Side-chain replacements in a minibinder against ribosomal protein uL18

The starting design is a 71-residue minibinder that rests two helices against large ribosomal subunit protein uL18 from Polynucleobacter asymbioticus.

Target sequence: MNKDESRQRRARQTRIRIAEAQANRLTVIRSNTHISAQVYSPCGTKVVAAASTMEKDLRQAIKNGGNAQAAAQIGKLVAERAVKAGVVDVAFDRSGHRYHGRIKALAEAAREAGLKF

Starting design: SRDDRRFYYFTGIVNYYQERGADTATAVAGALMALGLDDDALDDIDDDFIDRLRQILPEAADELARRKRAR

On the binder's first helix, Y8 lies against target T45, Y9 against target Y40 and G44, and Y16 against target V47, A49 and A50. Binder Y17 touches target A50 and E55, with hydrogen bonds to E55 and the S52 backbone, while binder R5 sits near the like charge of target R25. On the second helix, M33 nestles among target I29, R30, H34, I35 and M54, and A34 meets target Q38.

Nothing here is measured: the structures are computed, and each effect on binding is a judgement drawn from how a model rates the predicted interface. Each design is compared with the parent sequence, meaning the best one up to that point.

Q: What does M33→A do in the binder's second helix?

A: It is predicted to impair binding. Methionine's long, flexible side chain reaches target I29, I35, M54 and their neighbours, whereas the alanine design cannot be placed reliably on the target. A methyl group is probably too short to supply that packing.

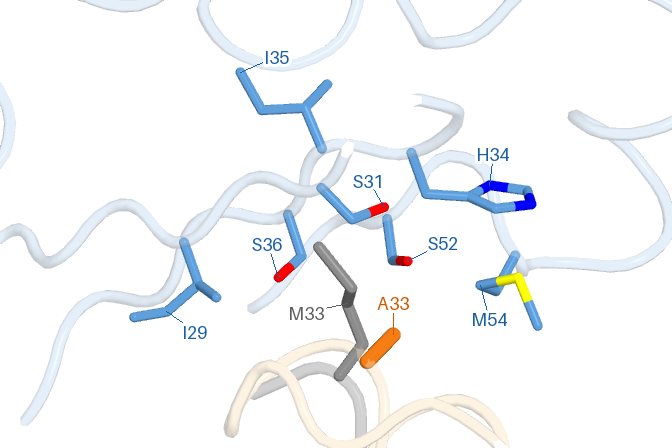
Binder M33→A near target I29, I35 and M54, with the old side chain gray, the new one orange and target residues blue. Each close-up shows one of several predicted models, with close polar atoms joined by dashes; the text counts only contacts that most of the models share.

Q: How does G36→W, in a binder loop, fare?

A: This replacement is predicted to impair binding. Glycine only grazes target I29, and with tryptophan no dependable arrangement emerges. The loop may lack room for the ring, or may need glycine's backbone freedom.

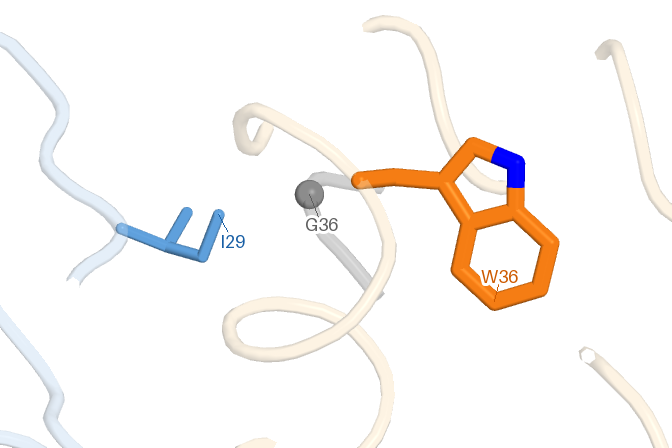
Binder G36→W beside target I29.

Q: What follows from A22→E, in the loop between the binder's first two helices?

A: Binding is predicted to improve. Alanine has no lasting contact, but glutamate lies against target E55 and hydrogen bonds to the backbone of target K56. Elsewhere, binder I13 gains packing with target Q38, and binder T26 a hydrogen bond to target R59. Together these seem to outweigh having two negative charges close by. E22 joins the parent sequence.

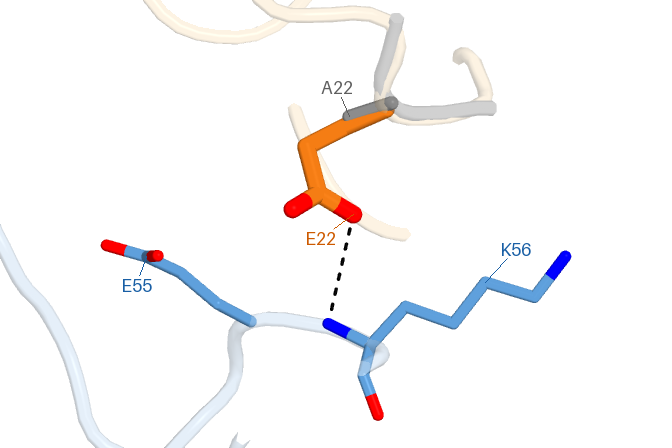
Binder A22→E with target E55 and K56.

Q: What is the effect of A34→L in the binder's second helix?

A: It is predicted to impair binding greatly. Alanine touches target Q38, and leucine extends along that strand to S36 and A37, but binder I13 loses its contact with Q38. The added bulk may disturb how the helices sit.

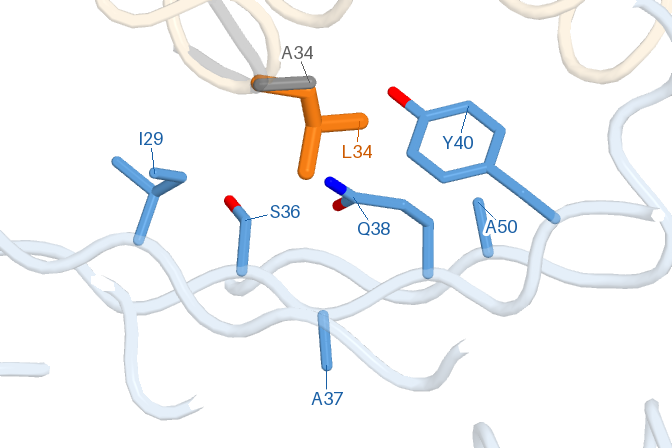
Binder A34→L against target S36, A37 and Q38.

Q: Back in the binder loop, how does E22→W compare with the parent sequence?

A: Tryptophan is predicted to impair binding. It still touches target E55 but gives up the hydrogen bond to the K56 backbone. Binder Y17 also loses its bond to the target S52 backbone, and binder R20 leaves target R81. A new salt bridge from binder D23 to target K56 apparently cannot compensate.

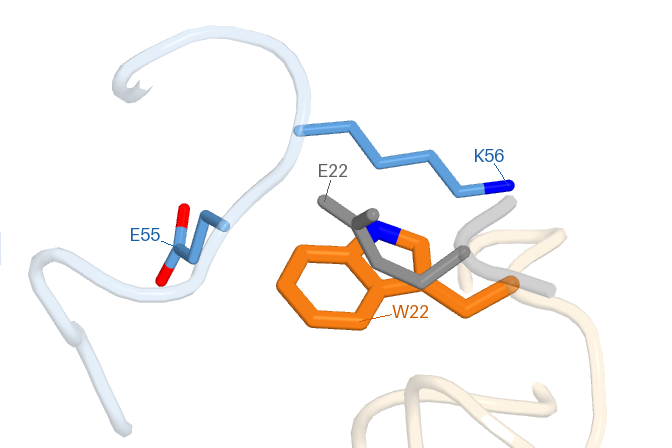
Binder E22→W next to target E55 and K56.

Q: What happens with A34→M in the binder?

A: The design is predicted to impair binding severely. Methionine adds target S36 to the Q38 contact, and binder Y16 gains a hydrogen bond to the target A50 backbone. However, binder I13 comes off target Q38 and V47, and binder R20 stops packing against target R81. Even a flexible chain may be too large here.

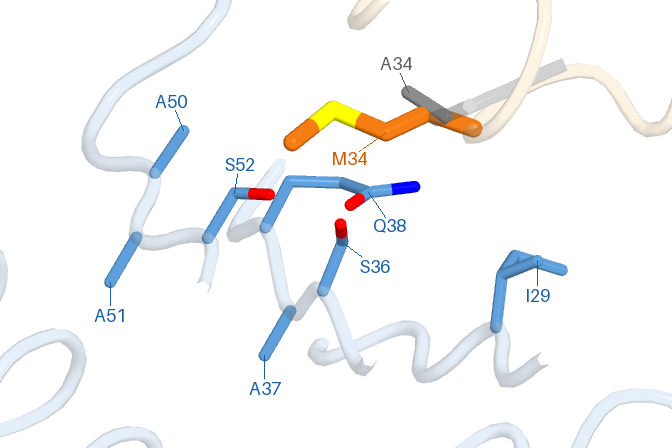
Binder A34→M near target S36, Q38 and A50.

Q: And the smaller, polar binder replacement A34→T?

A: This is predicted to impair binding too, though less than leucine or methionine. Threonine keeps the contact with target Q38 and adds a hydrogen bond to it, while binder I13 again parts from Q38. The new bond seems not to repay the cost of a branched side chain.

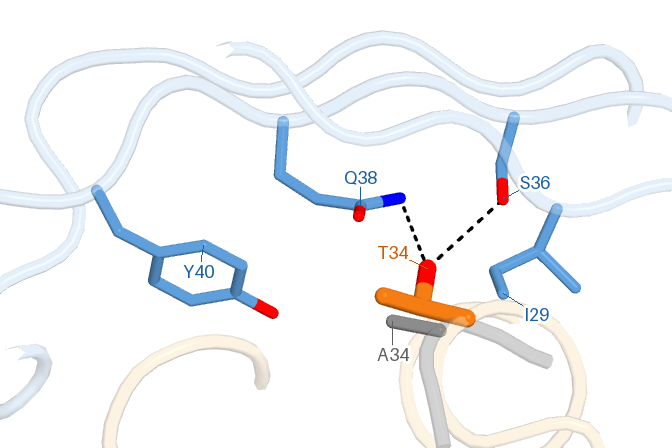
Binder A34→T with target S36 and Q38.

Q: What does M33→A do now that the binder carries E22?

A: It is predicted to impair binding sharply. Without methionine's packing around target I29, I35 and M54, the binder finds no convincing placement. The loop contacts evidently cannot stand in for it.

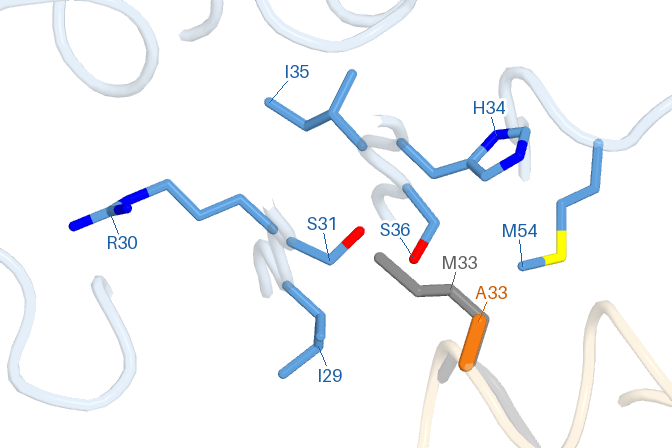
Binder M33→A, laid onto the earlier design's pose, near target I29, I35 and M54.

Q: How does Y17→T, on the binder's first helix, turn out?

A: Threonine is predicted to impair binding by a wide margin. Tyrosine lies against target A50 and E55, and hydrogen bonds to E55 and the backbone of A51 and S52. Threonine holds no consistent contact, presumably because its hydroxyl falls well short of that strand.

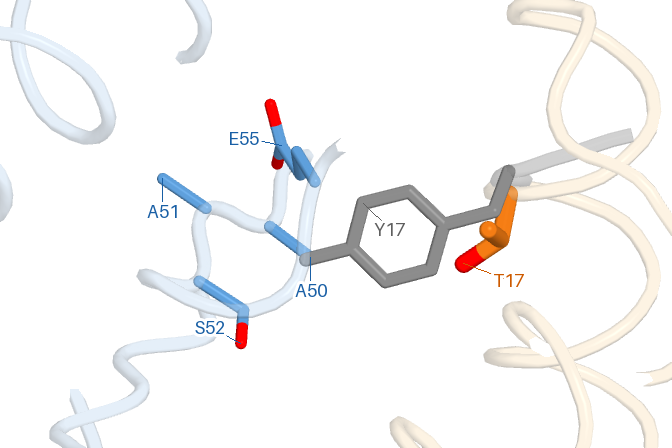
Binder Y17→T with target A50, A51, S52 and E55.

Q: What comes of giving the binder a charge with A34→E?

A: Binding is predicted to be greatly impaired. Where alanine sits against target Q38, glutamate leaves the whole complex uncertain. Both its size and the cost of taking a charge out of water could contribute.

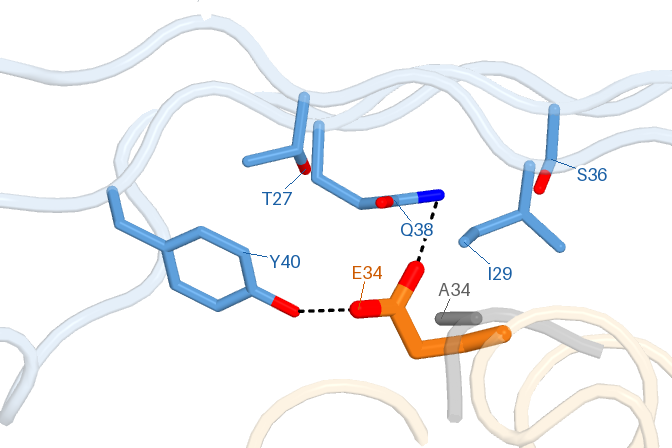
Binder A34→E among target I29, S36, Q38 and Y40.

Q: What about the neutral counterpart, binder A34→Q?

A: It too is predicted to impair binding heavily. Glutamine touches target Q38 as alanine does, so the contacts do not explain the drop. The result does suggest that charge is not glutamate's only problem.

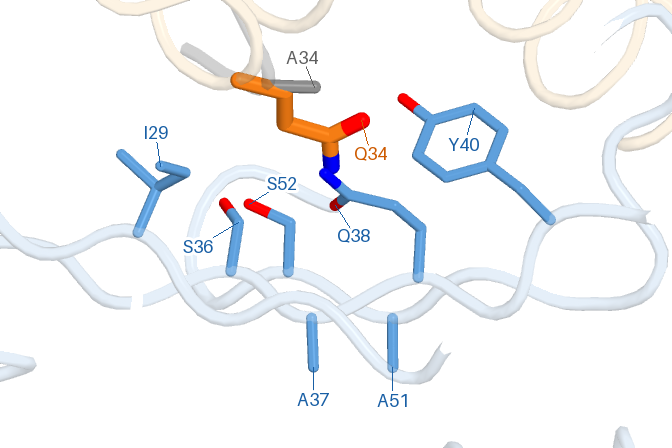
Binder A34→Q beside target S36, A37 and Q38.

Q: How does the binder respond to the shorter acid, A34→D?

A: Aspartate is predicted to impair binding strongly. It retains the contact with target Q38 and adds hydrogen bonds to S36 and Q38, but binder T26 loses its bond to target R59. As with threonine, new local bonds come with a loss elsewhere.

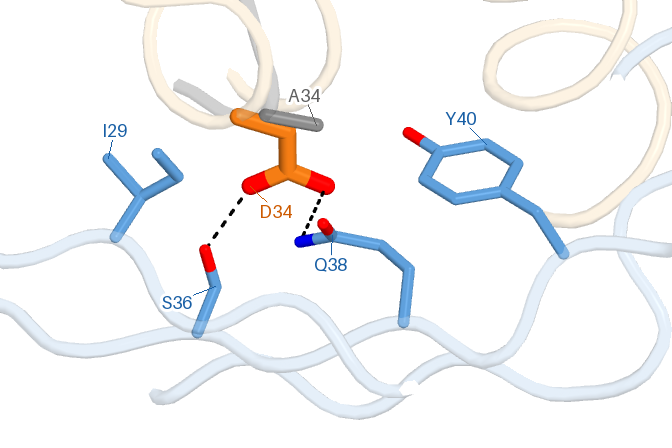
Binder A34→D with target S36 and Q38.

Q: What does reversing a charge in the binder loop, E22→R, do?

A: The reversal is predicted to impair binding greatly. Arginine forms a salt bridge with target E55, and binder D23 forms one with target K56. Yet arginine also nears the positive target R81, the bond to the K56 backbone disappears, and binder Y17 loses its bonds to the target A51 and S52 backbone. Those backbone bonds appear to matter more than charge pairing.

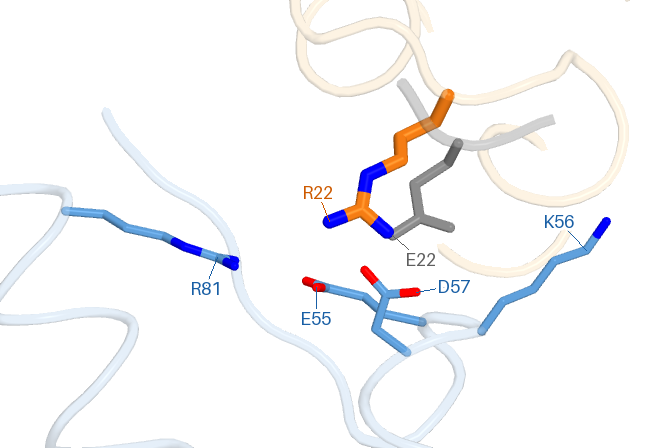
Binder E22→R near target E55, K56 and R81.

Q: How does an aromatic ring fare in binder M33→Y?

A: It is predicted to impair binding. Tyrosine keeps methionine's partners, adds target S31 and S36, and hydrogen bonds to S31 and the backbone of S31 and H34. Meanwhile binder I13 loses target Q38 and V47, so the rigid ring may fit at the first helix's expense.

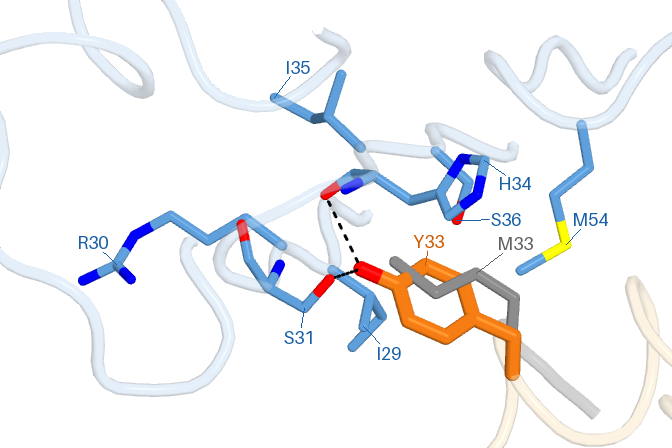
Binder M33→Y among target I29, S31, H34, S36 and M54.

Q: What is the result of Y17→W in the binder?

A: The larger ring is predicted to impair binding. It covers target A50, A51, S52 and E55 but makes none of tyrosine's hydrogen bonds. Binder I13 trades target Q38 for Y40, binder Y16 bonds to the target A50 backbone, and the binder G21 backbone bonds to target K56. These gains seem insufficient to replace tyrosine's hydroxyl.

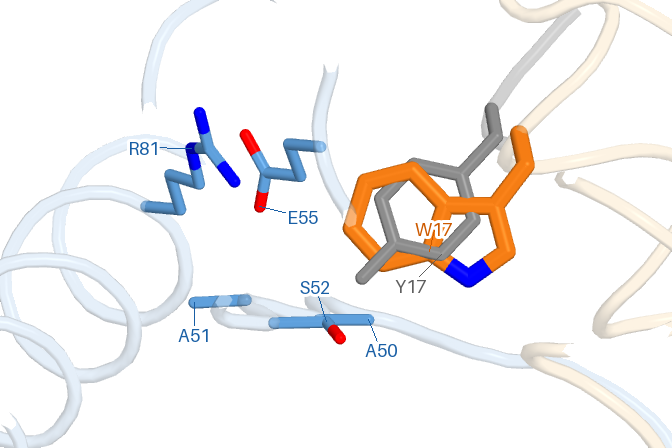
Binder Y17→W against target A50, A51, S52 and E55.

Q: Earlier in the binder's first helix, what does Y9→Q do?

A: It is predicted to improve binding. Tyrosine rests on target Y40 and G44, whereas glutamine keeps the Y40 contact and hydrogen bonds to the G44 backbone. An amide plausibly suits this target loop better than a ring, even though binder Y17 loses its bond to target E55. The parent sequence now carries Q9 and E22.

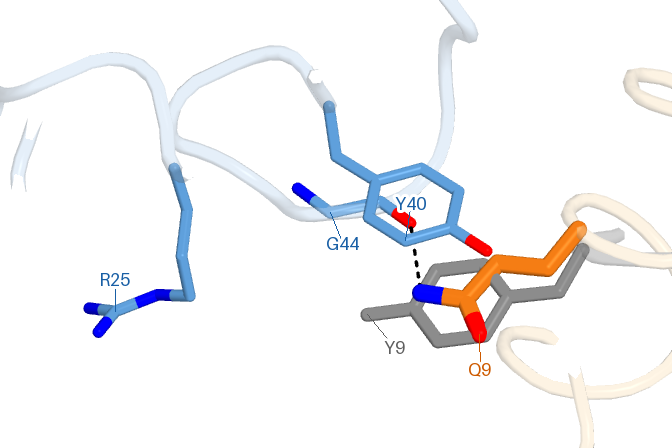
Binder Y9→Q with target R25, Y40 and G44.

Q: With both Q9 and E22 in the binder, what does M33→A do?

A: Once more it is predicted to impair binding, and severely. Methionine's contacts, which now include target S36, give way to a complex with no trustworthy arrangement. The added polar contacts seem to depend on this anchor.

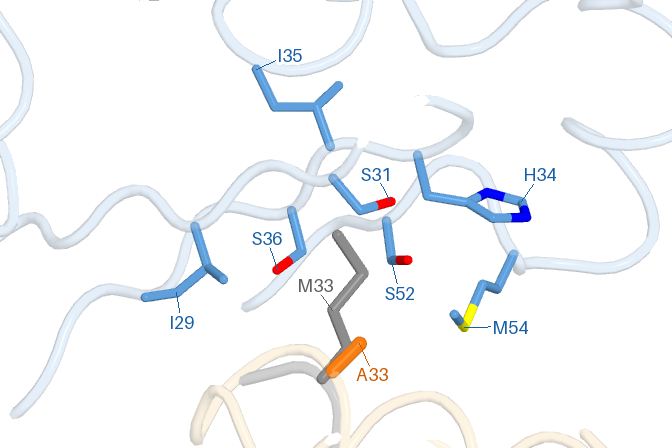
Binder M33→A, laid onto the earlier design's pose, with target I29, I35, S36 and M54.

Q: What happens with G21→I in the binder loop?

A: Isoleucine is predicted to impair binding greatly. Glycine just brushes target K56, and isoleucine finds no stable partner. Binder E22 loses its bond to the K56 backbone, and binder I13 loses target Q38 and V47, although binder Y17 regains its bond to target E55 and binder D23 pairs with K56. Glycine may permit a turn that a branched residue resists.

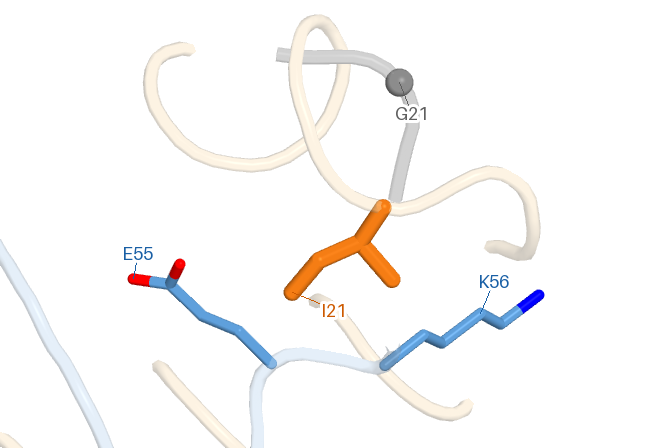
Binder G21→I near target E55 and K56.

Q: How does binder M33→T compare with the parent sequence?

A: Binding is predicted to be strongly impaired. Methionine spans the patch from target I29 to M54, but with threonine the binder has no reliable position. Like alanine, it is probably too short, and it is also more polar.

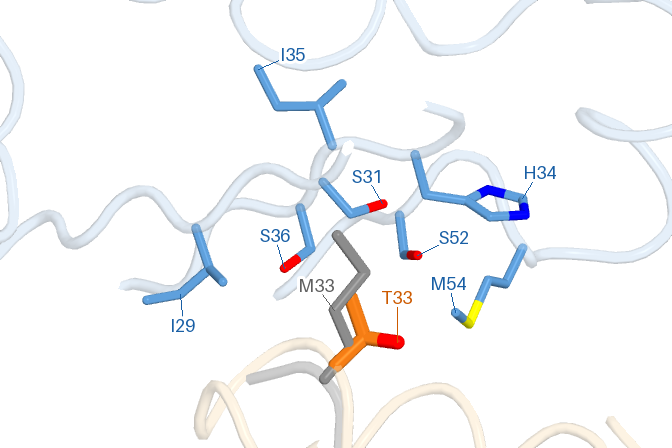
Binder M33→T, laid onto the earlier design's pose, beside target I29, I35 and M54.

The best design overall combines A22→E and Y9→Q: SRDDRRFYQFTGIVNYYQERGEDTATAVAGALMALGLDDDALDDIDDDFIDRLRQILPEAADELARRKRAR

Its interface is modelled with confidence, and the two replacements together are predicted to improve binding greatly over the starting design.

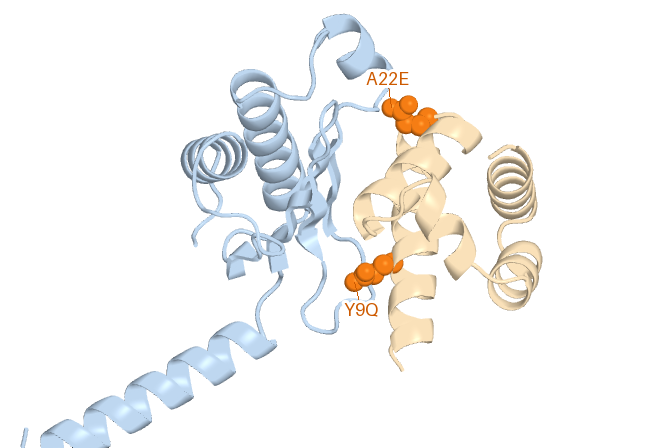
The whole final complex, with the target pale blue, the binder pale orange and the changed side chains, Q9 and E22, as orange spheres.

On the binder's second helix, the predictions favor a long, flexible, nonpolar side chain at position 33 and a very small one at 34. M33 fills the patch around target I29, I35 and M54, where shorter residues leave the binder unplaced and tyrosine does worse despite added contacts. Against target Q38, A34 outperforms every larger residue tried, whether nonpolar, polar or acidic.

On the first helix and following loop, they favor side chains that hydrogen bond to the target's backbone: glutamine at 9 for target G44, tyrosine at 17 for target A51 and S52, and glutamate at 22 for target K56. Binder Y8, I13, Y16, R20 and T26 complete the interface, though no replacement tests them directly.

The predictions argue against bulk at binder G21 and G36, against choosing a charge at 22 simply to complement target E55, and against local gains that pull binder I13 away from target Q38 and V47.